The target was a Knr4/Smi1-like domain-containing protein from Bacillales.

Target sequence: MDFTKLNIHEKNDNAEELEILEVEKEMGGKLPALYKMILRRMNGFLLDEGVSLYGTEDICERNSTWEVSIYAQGYIAIGDDSGGTVLLMVFEENATTVIGVDAGDMDPLNGVTIAFDIAEWIEKGCQMTY

Starting nanobody (VHH), numbered sequentially along the chain: DVQLVESGGGSVQAGGSLRLSCAASGRSIIDLRMAWFRQAPGKEREFVVAINPALDITSYADSVKGRFTISVDNAKDTVYLQMNSLKPEDTAVYYCAAGDGTRLRFRRYKYWGLGTQVTVSS

In silico complex, binder last:
């Protein structure tokens, strides 16, 4: 996986396997495999443009704060753009698609597909469709 | 505010077993992440195993999986490492480490013991 197109403002080192297992236990499900692959190389980041990907230290609190289990049932928030868009994936191990939703209207049916593959999205610089 | 004291190291022939202990004081281990690391002469310190006692989950390094088992006694605030089928390559100083779940950059484990020597002769 290639991170060279990202304008990284801040990043964390790779996630430890125990840290990933703790998230899955706390949230009661398996994280998307492609998202875990990213965490194992970079455990969350913030781009200069304001796009962030949550790491193992943040994702449980962020999902609780957004009330994702209530307003986007079956999904997990894996990031946001710092400007009112929350980035969702289906909360399943084989999920690949990134959906953007308005923080004020978290219904995935009202969302916009940001990318069909999160790894490709990373490699293209985490562009937010405009 | 957390102190860790390892014990149980020693010398054993290849194929043998040893049991290491790590006694924690200052905080209950149920509130901590506990780990074992090891360092052989001339090598970097390497991860062996970690446990989250509250969640009852463990993660082992591939080199020890199936041979080493971590366990806890929460009433005694003690972590154990059962090491079976020992190999000369397991020779190292073994360190107990603990973290409180807060992540400081490059410092997942804040508290460290002084280590206990394990020597496995062929």
């Amino acid at each position: 996986m290639d991170f060279t197109k990202l304008n990284i403002h801040e990043k964390n080192d790779n996630a430890e396997e125990l840290e990933i297992l703790e998230v899955e236990k706390e949230m009661g499900g398996k994280l998307p495999a492609l998202y875990k692959m990213i965490l194992r190389r970079m455990n969350g980041f913030l781009l200069d443009e304001g796009v962030s990907l949550y790491g193992t230290e943040d994702i449980c609190e962020r999902n609780s704060t957004w009330e994702v289990s209530i307003y986007a049932q079956g999904y997990i928030a894996i990031g946001d753009d710092s400007g009112g868009t929350v980035l969702l994936m289906v909360f399943e191990e084989n999920a690949t698609t990134v959906i953007g939703v308005d923080a004020g209207d978290m219904d995935p049916l009202n969302g916009v597909t940001i990318a069909f593959d999160i790894a490709e999205w990373i490699e293209k610089g985490c562009q937010m469709t405009y | 505010d957390v102190q860790l004291v390892e014990s149980g190291g020693g010398s054993v022939q290849a194929g043998g077993s040893l049991r290491l202990s790590c006694a924690a004081s200052g905080r209950s281990i149920i509130d901590l992440r506990m780990a074992w690391f090891r360092q052989a002469p001339g090598k970097e310190r390497e991860f062996v195993v970690a446990i989250n006692p509250a969640l009852d989950i463990t993660s082992y390094a591939d080199s020890v999986k199936g041979r080493f088992t971590i366990s806890v006694d929460n009433a005694k605030d003690t972590v154990y490492l059962q090491m079976n089928s020992l190999k000369p390559e397991d020779t190292a100083v073994y360190y107990c480490a603990a973290g409180d779940g807060t992540r400081l950059r490059f410092r997942r484990y804040k508290y460290w013991g002084l280590g206990t020597q394990v020597t496995v002769s062929s």

All structures and effects described here were computed, and none was measured in an experiment.

Round 1 tested A50V/S59E in the binder's CDR2, where A50 and S59 both packed against target L18. Predicted affinity was far lower, and the starting design remained the current lead. The variant could not be placed reliably on the target. Valine may have crowded L18, or glutamate may have been repelled by the acidic surface around it, but the two effects could not be separated.

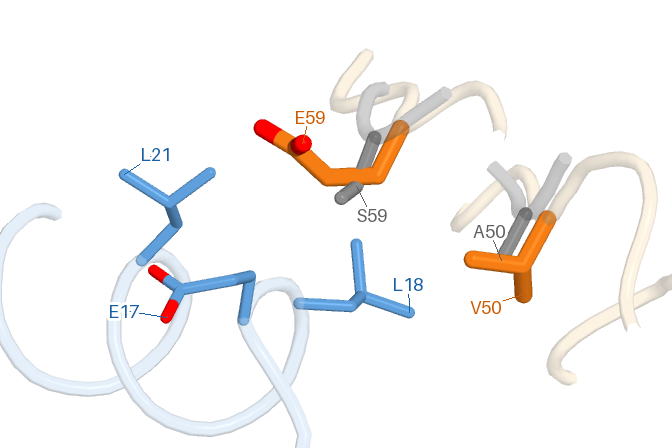
A50V/S59E beside target E17, L18 and L21, with old side chains in gray, new ones in orange and target residues in blue. Only one of the repeated predictions is pictured each time, with dashes for its possible hydrogen bonds; the description keeps to bonds found in a majority of the models.

Round 2 made the CDR1 substitution R33M. The arginine lay against target L18 and formed a salt bridge with target E22. The result was a much lower predicted affinity, with no dependable model of the complex. Methionine keeps a long nonpolar chain but has no charge, which suggested that covering L18 was not enough without the pairing to E22.

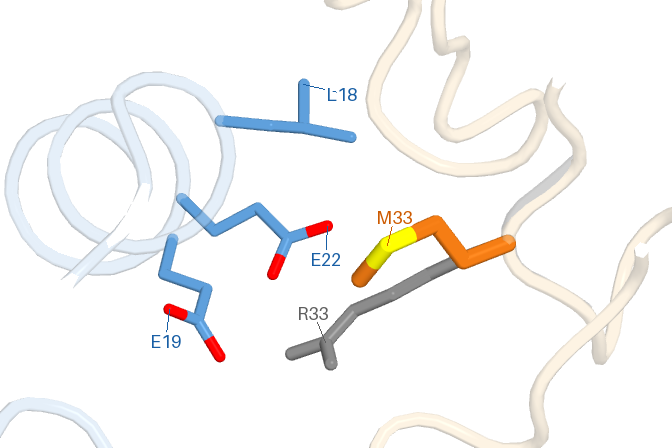
R33M with target L18, E19 and E22.

In round 3, I57A changed a CDR2 residue that rested on target L18, L21 and E22. Predicted affinity fell sharply, and no binding orientation emerged with any certainty. A lone methyl group was probably too small to cover the nonpolar patch that the two leucines form on the target helix.

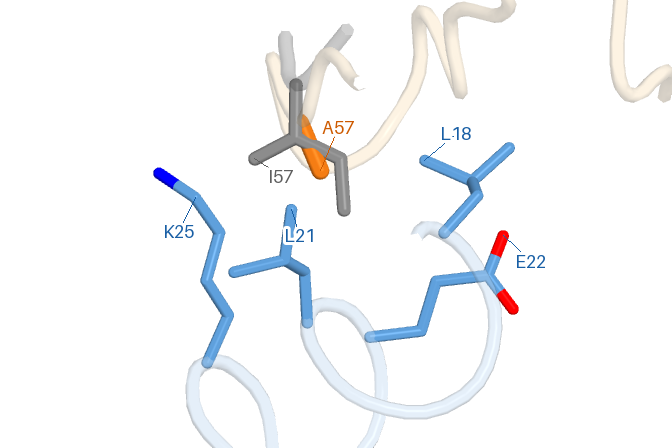
I57A with target L18, L21, E22 and K25.

Round 4 combined I57L/R103S. Binder I57 covered target L18, L21 and E22, while R103 in CDR3 lay against target E57 and formed a salt bridge with it. Predicted affinity was about the same, so neither substitution was kept. The binder shifted: L57 touched target L21 and E22 but not L18, S103 had no persistent partner, and binder R105 gained a salt bridge to target D58. That new pair may have offset the lost one.

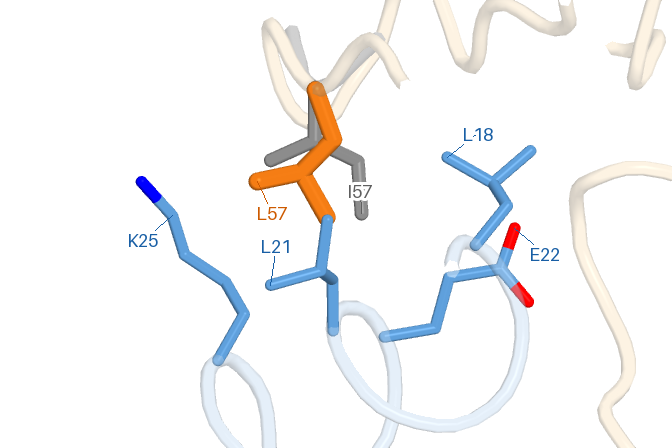
I57L with target L18, L21, E22 and K25.

Round 5 introduced R108H in CDR3. The arginine hydrogen-bonded to the backbone of target N14, packed against target E16 and E19, and made a salt bridge with E19. The variant had a far lower predicted affinity and no trustworthy bound structure. Histidine is shorter and mostly uncharged at neutral pH, so it likely could neither reach the backbone nor pair as well with the glutamates.

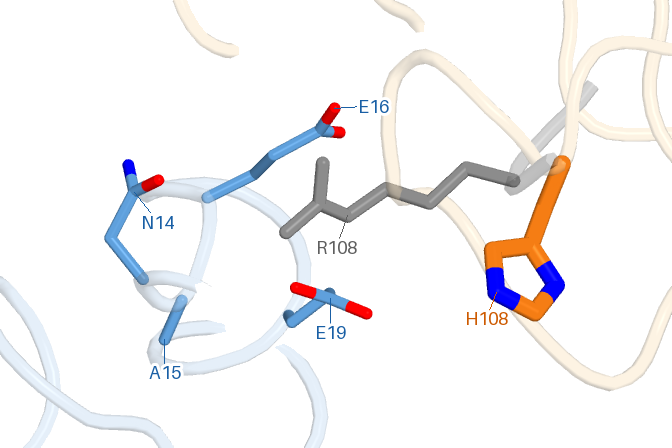
R108H with target N14, A15, E16 and E19.

Round 6 tried A50Q, replacing the CDR2 methyl group that sat against target L18. Predicted affinity dropped steeply, and the binder's placement became uncertain. With only one substitution involved, the loss belonged to position 50. The space beside L18 probably had little room for a larger side chain, and offered a poor setting for a polar amide.

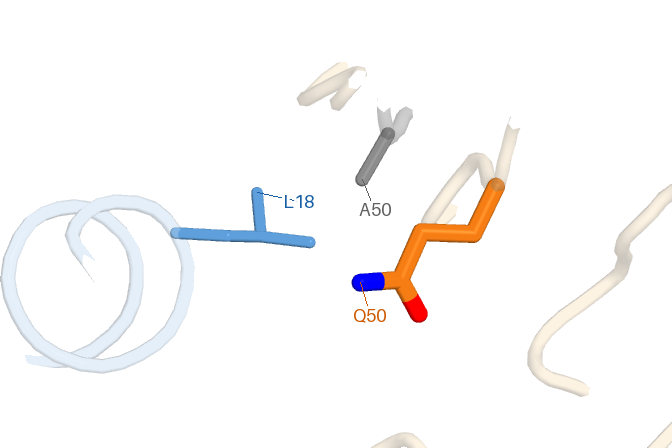
A50Q next to target L18.

Round 7 paired N52L/S59D in CDR2. Binder N52 donated a hydrogen bond to target E22, and S59 contacted target L18. This pair gave a much lower predicted affinity and left the binding mode unresolved. Leucine's side chain cannot hydrogen-bond to a carboxylate, and aspartate would bring negative charge near target E17. Either or both could have been responsible.

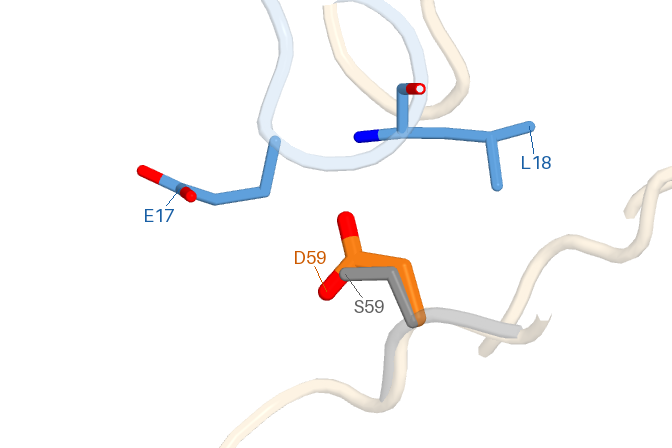
S59D near target E17 and L18, with the variant superimposed on the earlier design's pose.

In round 8, F106A replaced a CDR3 phenylalanine that had no lasting contact with the target. Predicted affinity was far lower, and no convincing complex formed in the model. Direct contacts did not explain this. A large side chain here may have supported the shape of the loop that presents binder R108.

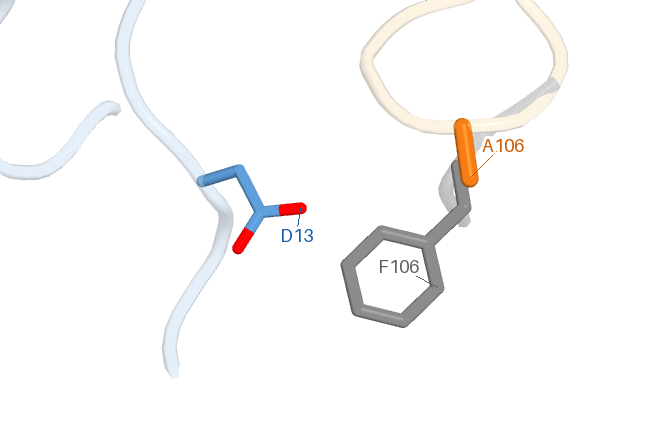
F106A with target D13.

Round 9 tested A54R, at a CDR2 position that did not consistently touch the target. Predicted affinity was higher, and the variant became the current lead. R54 found no steady partner either, although binder N52 now packed against target L18. A small adjustment of the loop, or long-range attraction to the acidic target, might have accounted for the gain.

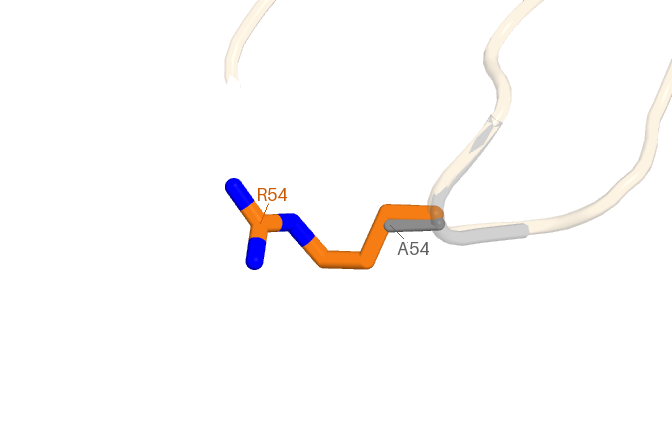
A54R, with no target residue near enough to be shown.

Round 10 applied R108H to the current lead, which now carried A54R. As before, binder R108 engaged the backbone of target N14 and the side chains of E16 and E19. Predicted affinity was much lower, again without a credible bound arrangement. The extra arginine in CDR2 apparently could not stand in for one positioned directly among these acidic residues.

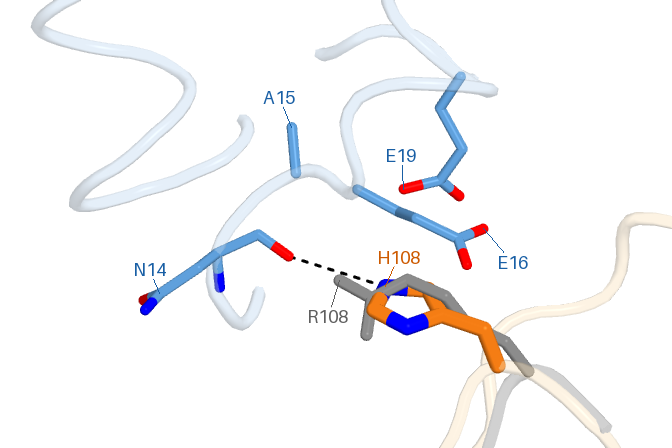
R108H shown against target N14, A15, E16 and E19.

Round 11 made R33I/L55F. Binder R33 contacted target L18 and paired with E22, while L55 in CDR2 lay against target E22 and K25. A large drop in predicted affinity followed, and the binder could not be positioned with confidence. Like methionine in round 2, isoleucine could not form the salt bridge, which may have been enough to cause the loss. The effect of phenylalanine at 55 remained unknown.

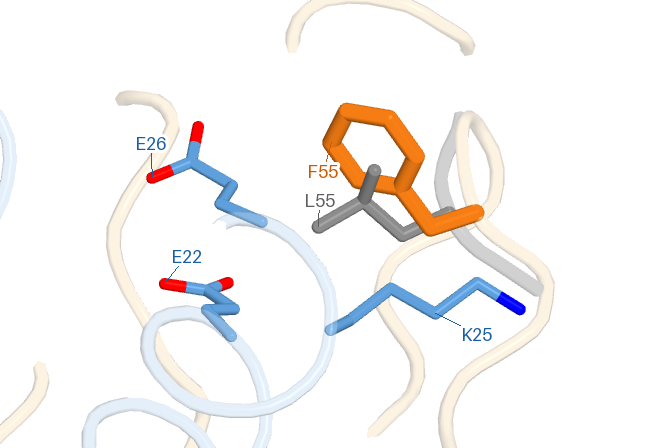
L55F near target E22, K25 and E26, with the variant overlaid on the earlier design's pose.

Round 12 combined T58S/K110E. Binder T58 in CDR2 only grazed target L18 and L21, and K110 in CDR3 had no regular contact with the target. The pair gave a higher predicted affinity and joined A54R in the current lead. S58 brushed the same two leucines, and E110 remained without a partner. The contacts offered no explanation, and neither substitution could be credited alone.

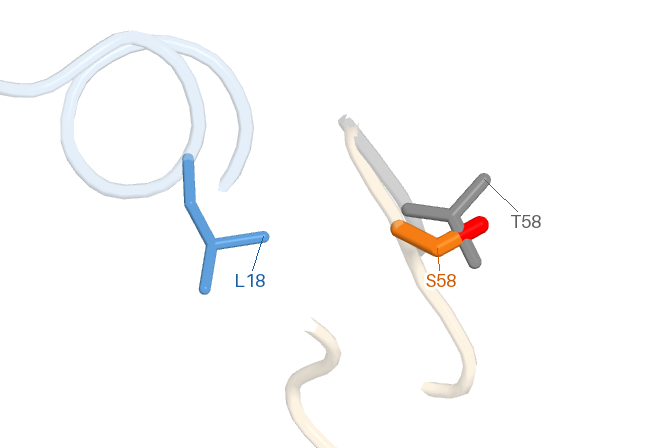
T58S beside target L18.

In round 13, I57V removed one carbon from the CDR2 side chain covering target L18, L21 and E22. Predicted affinity rose, and V57 was carried forward in the current lead. The valine packed against target L21, E22 and K25. Binder A50 and N52 lost their packing on target L18, and binder Y109 lost its hydrogen bond to target E16, so the gain did not seem to come from added contact. Valine may have let CDR2 sit more comfortably on the helix while keeping the nonpolar bulk that alanine lacked.

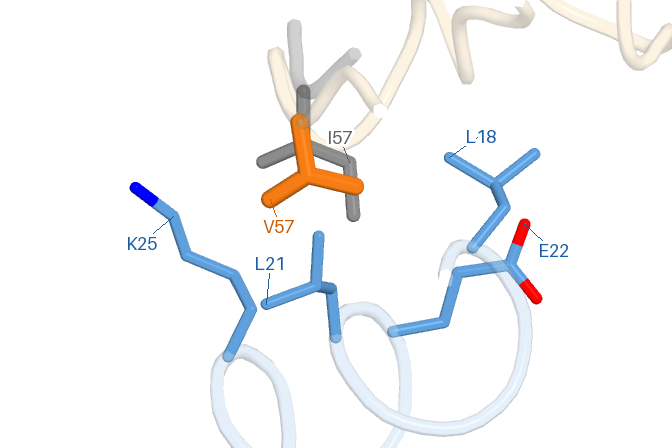
I57V with target L18, L21, E22 and K25.

Round 14 tested F106R, at the CDR3 position where phenylalanine still made no stable target contact. Predicted affinity was essentially unchanged, and the current lead kept F106. The arginine did not engage the target either. Taken with round 8, this suggested that the position needed a sizeable side chain but not necessarily a ring, although the two substitutions were made in different backgrounds.

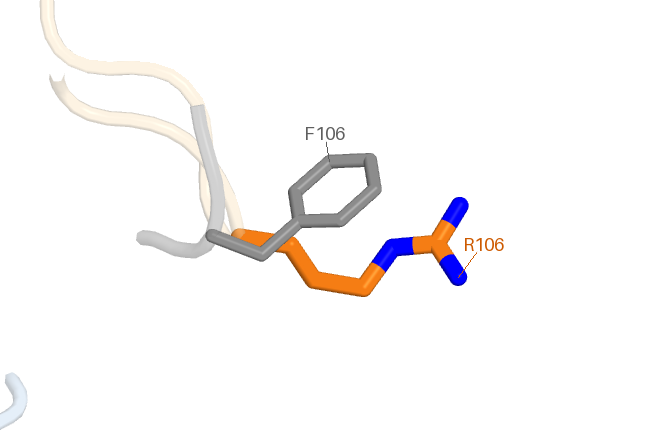
F106R, with no target residue within drawing range.

Round 15 introduced Y109M in CDR3, where the tyrosine by then only lightly touched target E16 and L18. Predicted affinity was lower, and the substitution was dropped. M109 made no steady contact, and neighboring binder R108 lost its hydrogen bond to the target N14 backbone, along with its packing and a salt bridge it had by then formed with target E16. The tyrosine probably helped hold that arginine in place.

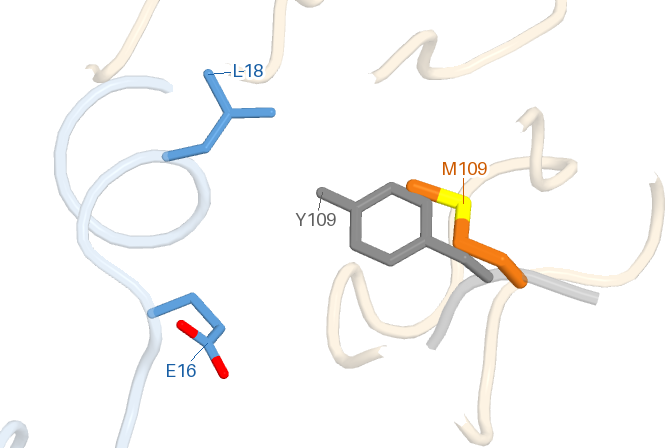
Y109M with target E16 and L18.

Round 16 tried A50L/R108L. Binder A50 was in marginal contact with target L18, whereas R108 hydrogen-bonded to the target N14 backbone and formed salt bridges with both E16 and E19. Predicted affinity was far lower, and modelling gave no reliable complex. Leucine at 108 could make none of those polar interactions, and leucine at 50 may have crowded L18. Single substitutions at each position had already been costly, so either could have sufficed.

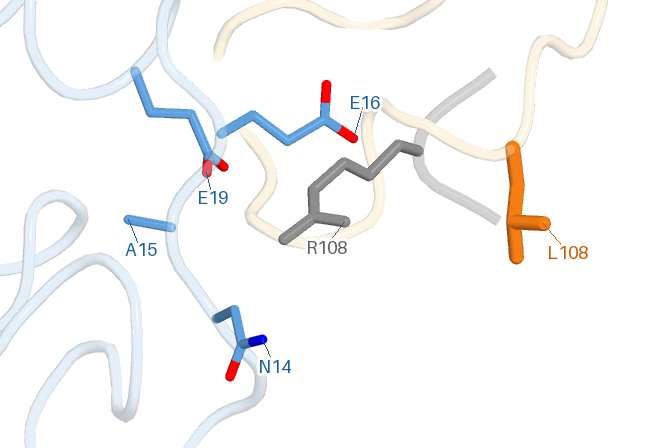
R108L with target N14, A15, E16 and E19.

In round 17, L104F replaced a CDR3 leucine that rested against target E57 in the current lead. There was no appreciable change in predicted affinity, and the leucine was retained. F104 had no consistent contact with the target, which suggested that the packing against E57 contributed little.

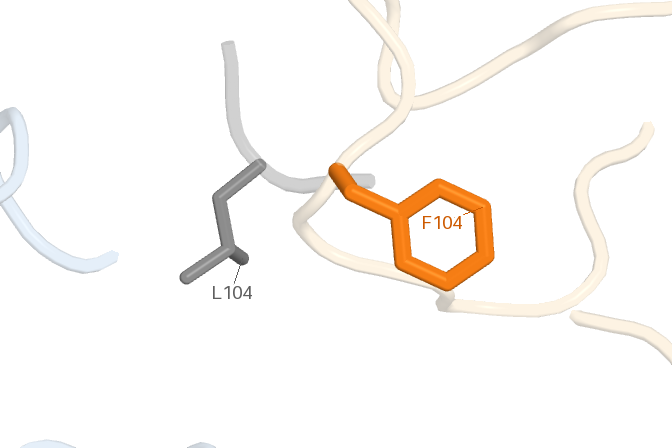
L104F, with the old binder superimposed on the new pose and no target residue close enough to draw.

Round 18 made L104R, at the same CDR3 leucine lying against target E57. Predicted affinity stayed about level, and the current lead was unchanged. Despite its opposite charge, R104 formed no lasting contact with E57 or any other target residue. The position seemed tolerant, and placing an arginine near a glutamate had not been enough to create a salt bridge.

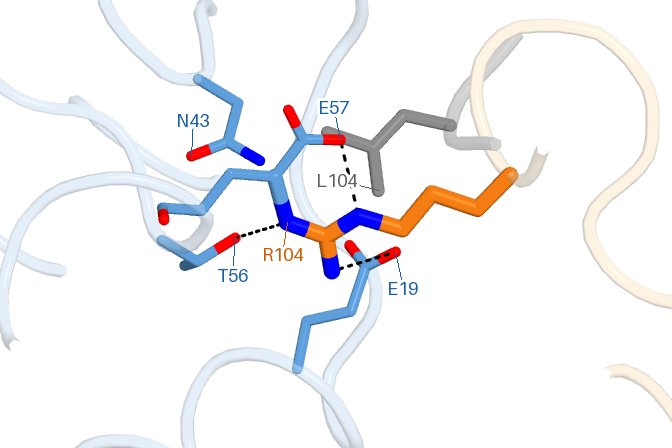
L104R with target E19, N43, T56 and E57.

The best design overall was the one reached in round 13, carrying A54R/I57V/T58S/K110E. Its predicted affinity was far higher than that of the starting nanobody, and its interface was modelled with moderate confidence.

Final sequence: DVQLVESGGGSVQAGGSLRLSCAASGRSIIDLRMAWFRQAPGKEREFVVAINPRLDVSSYADSVKGRFTISVDNAKDTVYLQMNSLKPEDTAVYYCAAGDGTRLRFRRYEYWGLGTQVTVSS

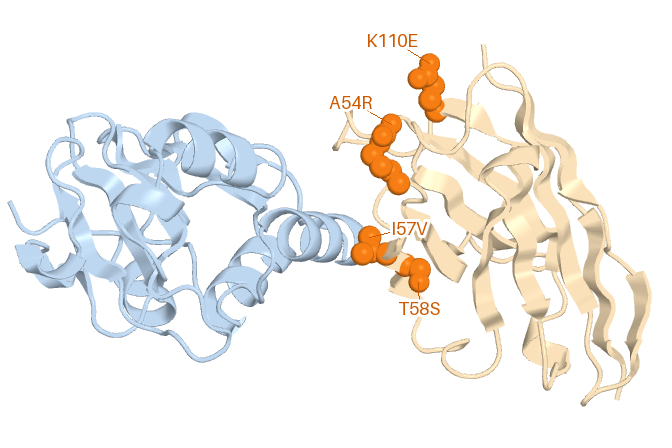
The final complex, with the target in pale blue, the binder in pale orange and the side chains that differ from the start as orange spheres.

The predictions favored a binder that covered the target helix from E17 to K25 and met the acidic residues on and beside it with well-placed arginines. Binder R33 packed on target L18 and paired with E22, which also accepted a hydrogen bond from binder N52. Binder R108 tied together the target N14 backbone, E16 and E19. Both arginine positions appeared to need a long, positively charged side chain, and Y109 was worth keeping as a likely support for R108.

Along the helix, the predictions favored moderate nonpolar bulk. Valine did best at binder position 57, against target L21, E22 and K25, with binder L55 alongside on E22 and K25. Small residues suited the surroundings of target L18, with alanine at binder position 50 and serine at 59. At the margins, A54R and the T58S/K110E pair raised predicted affinity without new contacts of their own, while position 104 tolerated both an aromatic and a charged replacement.

The predictions argued against replacing R33 or R108, enlarging A50, or cutting positions 57 or 106 down to alanine. Acidic residues at 59, leucine at 52 and phenylalanine at 55 also appeared only in variants with much lower predicted affinity, though none of these was tested alone.